# Binding the exposed strands of a CBM6 domain

An exposed β-strand poses a double chemical problem: its backbone needs precisely placed hydrogen-bond partners, while the side chains around it need neighbours of matching shape and polarity. Our target, a CBM6 domain-containing protein from Gammaproteobacteria, presents such strands to an 83-residue minibinder. All structures and outcomes here are computed, so treat them as plausible estimates rather than measurements.

Target: MTWTVAVPKAGEYQLRLFFNAQWGGKKNTLVVNGGEPVQVDFPQTGEAGEEKVIPVTLQKGNNSISFGKAPNDWGYMFVKWIKIAAK

Starting binder: QEYILSKGDLFIFSPPPPGVTERIPFPPSFREKMYELAEELEKMEEAEDIKIDEKENVLSFRFSKPVSGPFYFNFNNNSRRRQ

The two are predicted to dock like this:
């Protein structure tokens, strides 16, 4: 999945996700602005889920954020919300 | 300042290779979403052997052909109409 997010200033931001991994940890790949893919671990959670915070560097104006499985991988993850927060 | 990318129950799903059975356990609170996904899978000609284990809240299925993914389902309809 890919989102476009516009920010007023370049700098460090936080990609924040609230996820559920009750039945085991998950791994997903993050790509920001077509950069180097980063594998992110999502440890097993309780039923209520947990927040994950990932630092990201964004440019002024539009930014592309891509999140999902690597090309040769498959699986799923339940997510309640995803947002970008200024640090 | 926050920039909302997604709100509501989002399901990120990348399809398995053809012939591989996927099993997705759903939290009990997502039981209706499990049936919604099964309904969407039944619309796909590639999806087969779609089964629901209601006791365990598990949806299982497989694809007969490669399916392009990923799929992103927003199961929550809390978005408002413009008023």
């Amino acid at each position: 999945m890919t989102w476009t997010v516009a920010v007023p200033k370049a700098g460090e931001y936080q990609l924040r996700l609230f996820f559920n991994a009750q039945w085991g940890g998950k791994k997903n790949t993050l790509v920001v602005n077509g950069g180097e893919p980063v594998q992110v671990d999502f440890p097993q959670t309780g039923e209520a889920g947990e927040e994950k915070v990932i630092p990201v560097t964004l440019q002024k104006g539009n930014n592309s954020i891509s999140f999902g499985k690597a090309p040769n991988d498959w699986g799923y993850m339940f997510v309640k919300w995803i947002k970008i927060a200024a640090k | 300042q926050e920039y909302i990318l997604s709100k509501g129950d989002l399901f990120i799903f990348s399809p398995p290779p053809p012939g591989v059975t996927e099993r997705i356990p759903f939290p009990p609170s997502f039981r209706e979403k499990m049936y919604e996904l099964a309904e969407e899978l039944e619309k796909m000609e590639e999806a087969e052997d779609i089964k629901i284990d209601e006791k365990e809240n598990v949806l299982s299925f497989r694809f007969s052909k490669p399916v392009s993914g990923p799929f992103y389902f927003n199961f929550n309809n809390n978005s408002r109409r413009r008023q």

The binder's first strand pairs with the target backbone at Ile82 and Ile84, and its second at Gly75, Met77 and Val79. Each design makes swaps in the binder and is compared with the current lead, initially this starting sequence.

## Design 1: glutamine in place of Ser6, leucine in place of Phe11

Ser6 pairs with target Ile82, while Phe11 rests against target Tyr76 and Phe78. In this variant, predicted binding is stronger, making it the current lead. Gln6 additionally reaches target Trp81, and Leu11 keeps both aromatic partners. Either swap could be responsible.

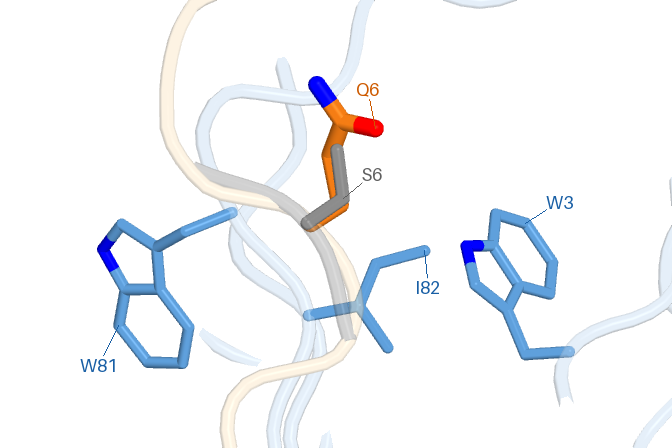
Glutamine (orange) in place of Ser6 (gray), with target Trp3, Trp81 and Ile82 (blue). Only one of the repeated predictions is pictured each time, with dashes for its possible hydrogen bonds; the discussion ignores those that don't recur across predictions.

## Design 2: serine in place of Ile4

Ile4, in the first strand, leans on target Lys83. Upon this swap, the complex is predicted to form less readily. Serine only grazes target Ile82 and Lys83, probably because it is too short to cover the lysine's hydrocarbon stem.

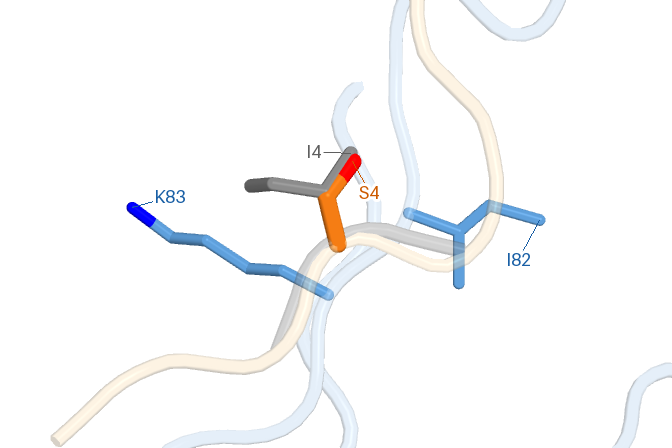
Serine in place of Ile4, beside target Ile82 and Lys83.

## Design 3: asparagine in place of Pro70

Pro70 occupies a loop without lasting target contact. Introduced into the current lead, asparagine produces a predicted gain in binding and is kept. Asn70 meets target Lys69, and binder Ser14 gains a hydrogen bond to target Lys26, so the benefit may be partly indirect.

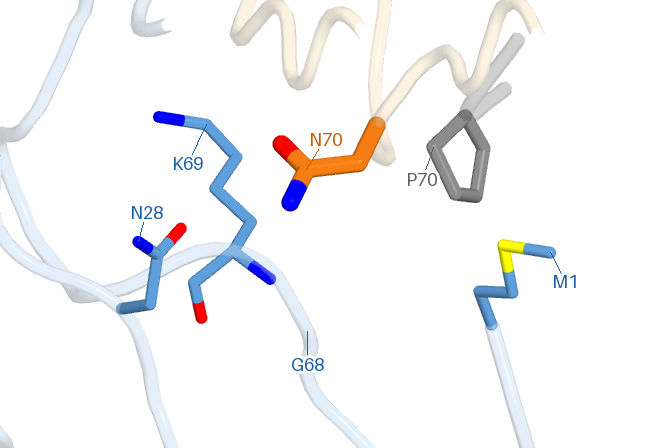
Asparagine in place of Pro70, near target Asn28, Gly68 and Lys69.

## Design 4: prolines in place of Lys7 and Asp9, isoleucine in place of Phe13

In the loop after the first strand, Lys7 brushes target Lys80 and Asp9 forms a salt bridge with it. Phe13, in the second strand, contacts target Tyr76. Together, the swaps give an improved computed affinity, and all carry forward.

The new residues hardly touch the target, and the salt bridge disappears. Prolines may stiffen the loop favorably, but no swap is tested alone.

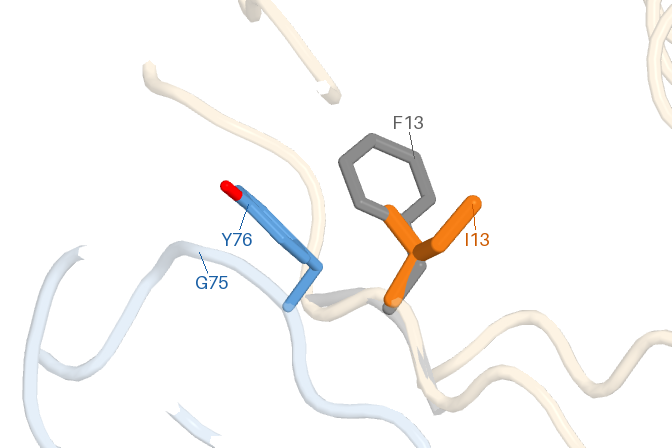
Isoleucine in place of Phe13, beside target Gly75 and Tyr76.

## Design 5: asparagine in place of Ser14, valine in place of Glu22, aspartate in place of Asn74

Ser14, in the second strand, hydrogen-bonds to target Lys26 and Gly75 and touches Lys69 and Trp74. Binder Glu22 lies against target Trp74 and Gly75, while binder Asn74 has no stable target partner. In this variant, the modelled association is weaker.

Asn14 adds hydrogen bonds to target Asp73 and Lys27, Val22 loses the glutamate's contacts, and Asp74 remains unengaged. Extra hydrogen bonds need not mean a better design.

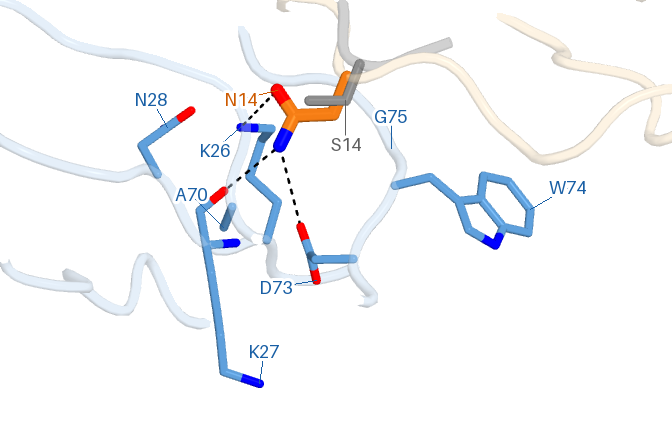
Asparagine in place of Ser14, among target Lys26, Lys27, Asp73 and Trp74.

## Design 6: asparagine in place of Ser14

Now only Ser14, the partner of target Lys26, changes. The complex is predicted to form far less readily. Asn14 reaches the backbone of target Lys27 but loses the Lys26 hydrogen bond. That bond survives in design 5, perhaps explaining the milder loss there.

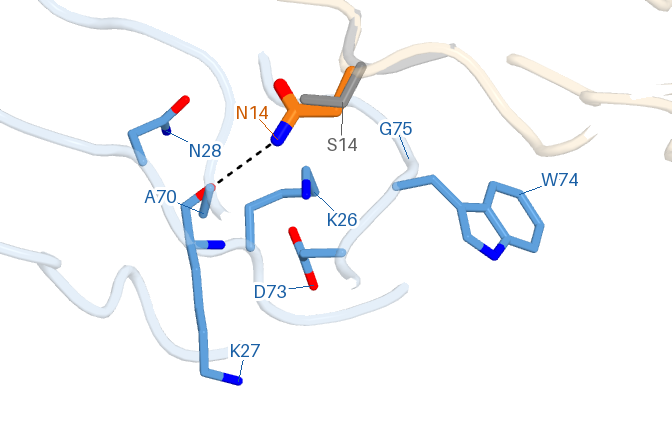
Asparagine alone in place of Ser14, with target Lys26, Lys27, Trp74 and Gly75.

## Design 7: leucine in place of Gln6

Gln6 sits against target Trp3 and Ile82. Placed in the current lead, leucine produces a loss in predicted binding. It keeps target Ile82 and gains Val79 and Trp81, but both it and binder Leu10 lose target Trp3. Uncovering that ring may be the cost.

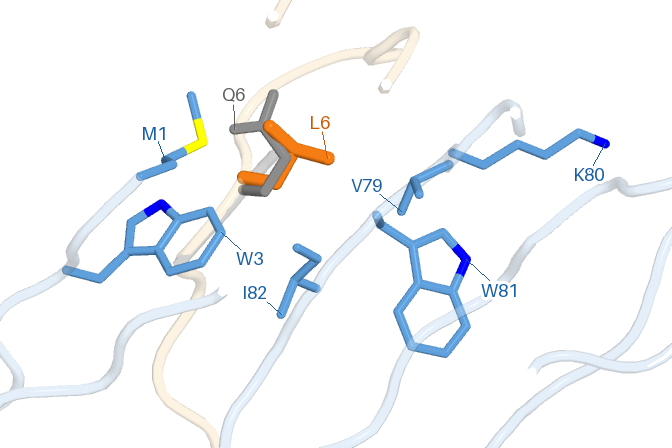
Leucine in place of Gln6, with target Trp3, Val79, Trp81 and Ile82.

## Design 8: asparagine in place of Pro7

Pro7 only skims target Lys80 and Trp81. With asparagine, expected affinity is roughly conserved, and the current lead stands. Asn7 also makes little contact, though binder Gly8 regains a backbone hydrogen bond to target Lys80, possibly offsetting lost rigidity.

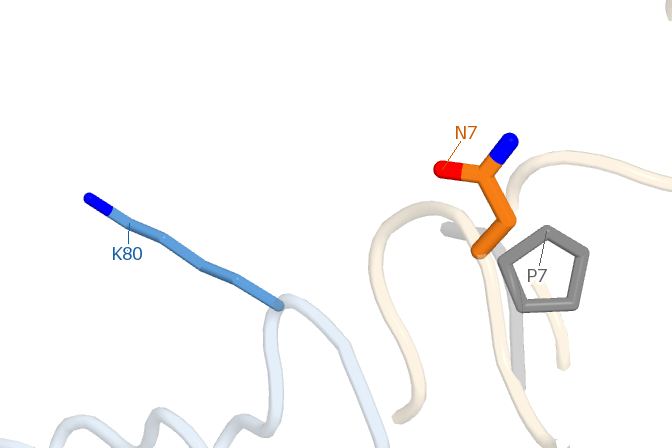
Asparagine in place of Pro7, near target Lys80.

## Design 9: methionine in place of Leu5

Leu5, in the first strand, nestles among target Trp3, Val5, Ile82 and Ile84. In the methionine variant, predicted binding is about as strong, so leucine stays. Methionine also reaches target Leu15 and Ile65, suggesting that this hydrophobic pocket accepts a longer chain without rewarding it.

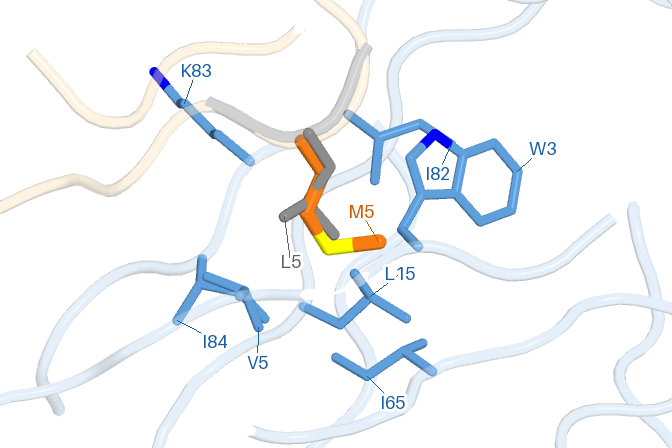
Methionine in place of Leu5, among target Trp3, Val5, Leu15, Ile65, Ile82 and Ile84.

## Design 10: phenylalanine in place of Pro17

Loop residue Pro17 lies against target Trp74. Upon this swap, the modelled complex forms far less readily. Phe17 scarcely meets the tryptophan, and binder Glu22 loses it too. Proline's compact ring probably fits the indole while shaping the surrounding loop.

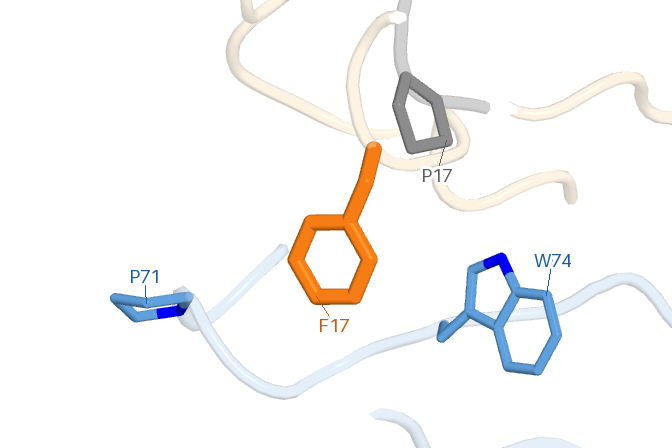
Phenylalanine in place of Pro17, near target Pro71 and Trp74.

## Design 11: alanine in place of Gln6, phenylalanine in place of Pro9, asparagine in place of Tyr72

Gln6 contacts target Trp3 and Ile82, and Pro9 grazes target Val79 and Lys80. Binder Tyr72, in a later strand, hydrogen-bonds to the backbone of target Met1 and Phe67. These swaps produce a large loss in computed binding.

Phe9 gains packing against target Phe78, Val79 and Lys80, but Ala6 loses target Trp3 and Asn72 lacks the tyrosine's hydrogen bonds. Shortened reach is a plausible cause, though the effects cannot be separated.

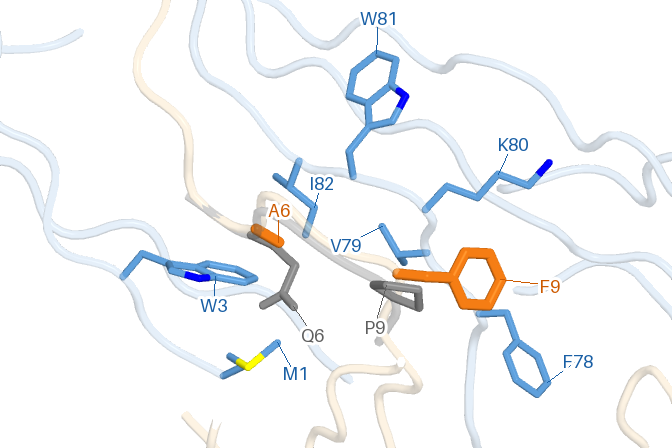
Alanine in place of Gln6 and phenylalanine in place of Pro9, with target Trp3, Phe78, Lys80 and Ile82.

## Design 12: alanine in place of Ser14

Ser14 offers its hydroxyl to target Lys26. Alanine gives a predicted affinity that is severely compromised. Backbone pairing with target Gly75 persists, but the Lys26 bond vanishes. Smallness alone appears insufficient here.

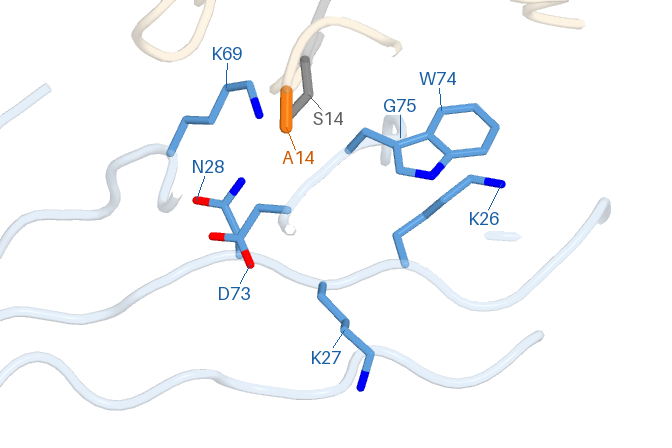
Alanine in place of Ser14, with target Lys26, Lys69, Trp74 and Gly75.

## Design 13: phenylalanine in place of Ile24

Ile24, in the third strand, touches target Tyr76 and Phe78. In this variant, modelled binding is far weaker. Phe24 keeps both partners, but binder Leu11 loses target Tyr76, and binder Val20 and Glu22 lose target Trp74. The larger ring probably displaces its neighbours.

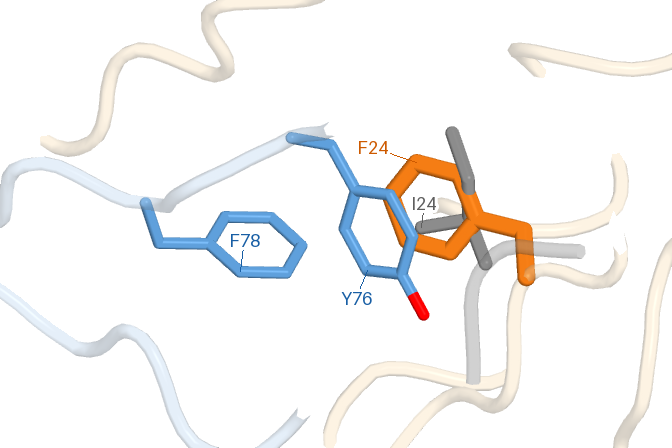
Phenylalanine in place of Ile24, beside target Tyr76 and Phe78.

## Design 14: tyrosine in place of Arg80

Binder Arg80, in a strand near the C-terminus, makes no sustained target contact. Upon this swap, the complex is expected to form more readily, and the design becomes the current lead. Tyr80 also stays clear of the target, so contacts do not explain the gain.

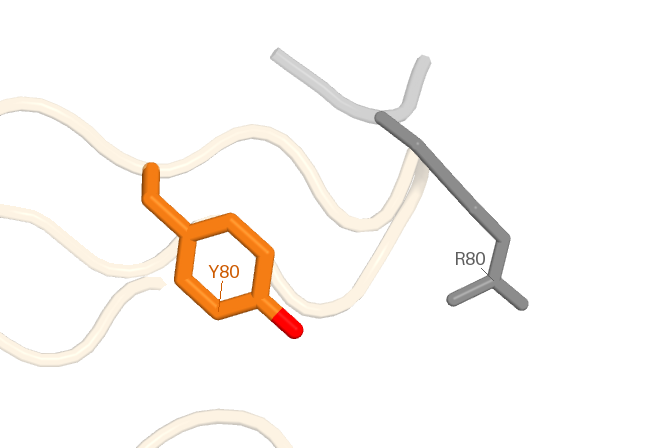
Tyrosine in place of Arg80, with the old binder overlaid on the new pose and no target residue near enough to draw.

## Design 15: glutamine in place of Leu10, alanine in place of Pro16

Leu10, in the second strand, covers target Met1 and Trp3, while loop residue Pro16 meets target Trp74. Introduced together, the swaps produce a predicted loss in binding. Gln10 loses target Trp3, whereas Ala16 retains its partner. A polar amide on a hydrophobic patch, or a looser loop, could be responsible.

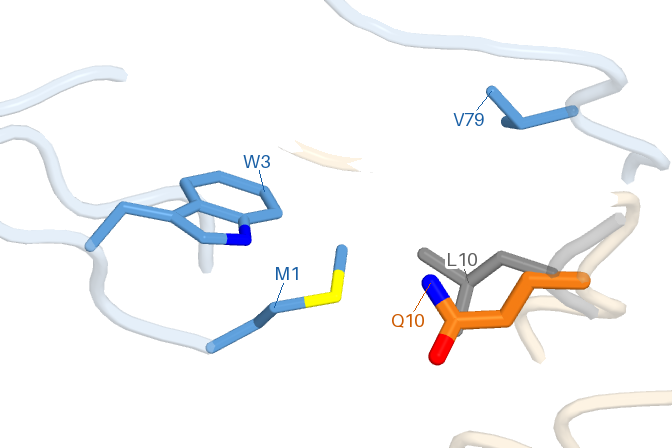
Glutamine in place of Leu10, with target Met1, Trp3 and Val79.

## Design 16: valine in place of Leu10, glutamine in place of Ser14, isoleucine in place of Pro17

Leu10 touches target Met1 and Trp3, Ser14 bonds to target Lys26 and Gly75, and Pro17 rests on target Trp74. With these swaps, computed affinity is greatly compromised.

Val10 trades target Trp3 for Val79, and Gln14 exchanges the serine's hydrogen bonds for bonding to target Asp73. Binder Pro16, Ile17 and Val20 all lie clear of target Trp74. The loop seems to disengage, though no single swap can be blamed.

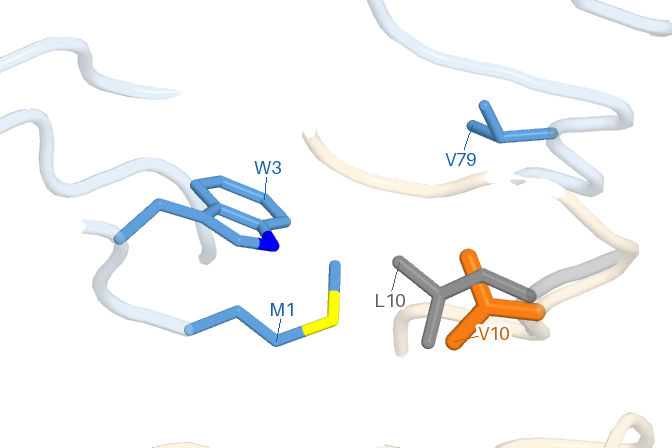
Valine in place of Leu10, with target Met1, Trp3 and Val79.

## What this target wants from a binder

The best overall is design 14: QEYILQPGPLLIISPPPPGVTERIPFPPSFREKMYELAEELEKMEEAEDIKIDEKENVLSFRFSKPVSGNFYFNFNNNSYRRQ

It carries Gln6, Pro7, Pro9, Leu11, Ile13, Asn70 and Tyr80. Its predicted binding is far better than the starting binder's, and its interface is modelled with confidence.

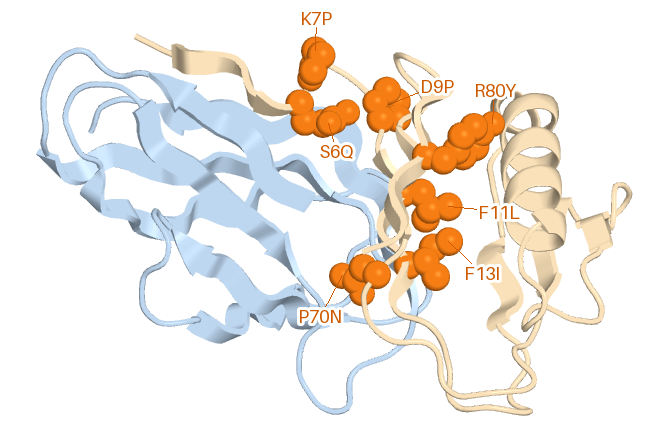
The final complex, with the target pale blue, the binder pale orange and side chains changed from the start as orange spheres.

The predictions favor backbone pairing through binder positions 3, 5, 6, 10, 12 and 14, supported by fitted hydrophobic side chains. These include isoleucine at 4 against target Lys83 and leucine or methionine in the pocket at 5. Binder Gln6 and Leu10 appear useful for covering target Trp3.

Around the target's aromatic residues, the predictions favor serine at binder position 14, bonded to target Lys26, proline at 17 against target Trp74, and isoleucine at 24 against target Tyr76 and Phe78. Binder Asn70 helps near target Lys69, and Tyr80 helps for unclear reasons. Binder Tyr72 is probably worth keeping, though it is never changed alone, while position 7 tolerates either proline or asparagine.

Above all, the predictions argue against removing the hydroxyl or lengthening the side chain at 14, putting bulky rings at 17 or 24, and gaining new contacts at the expense of those with target Trp3 and Trp74.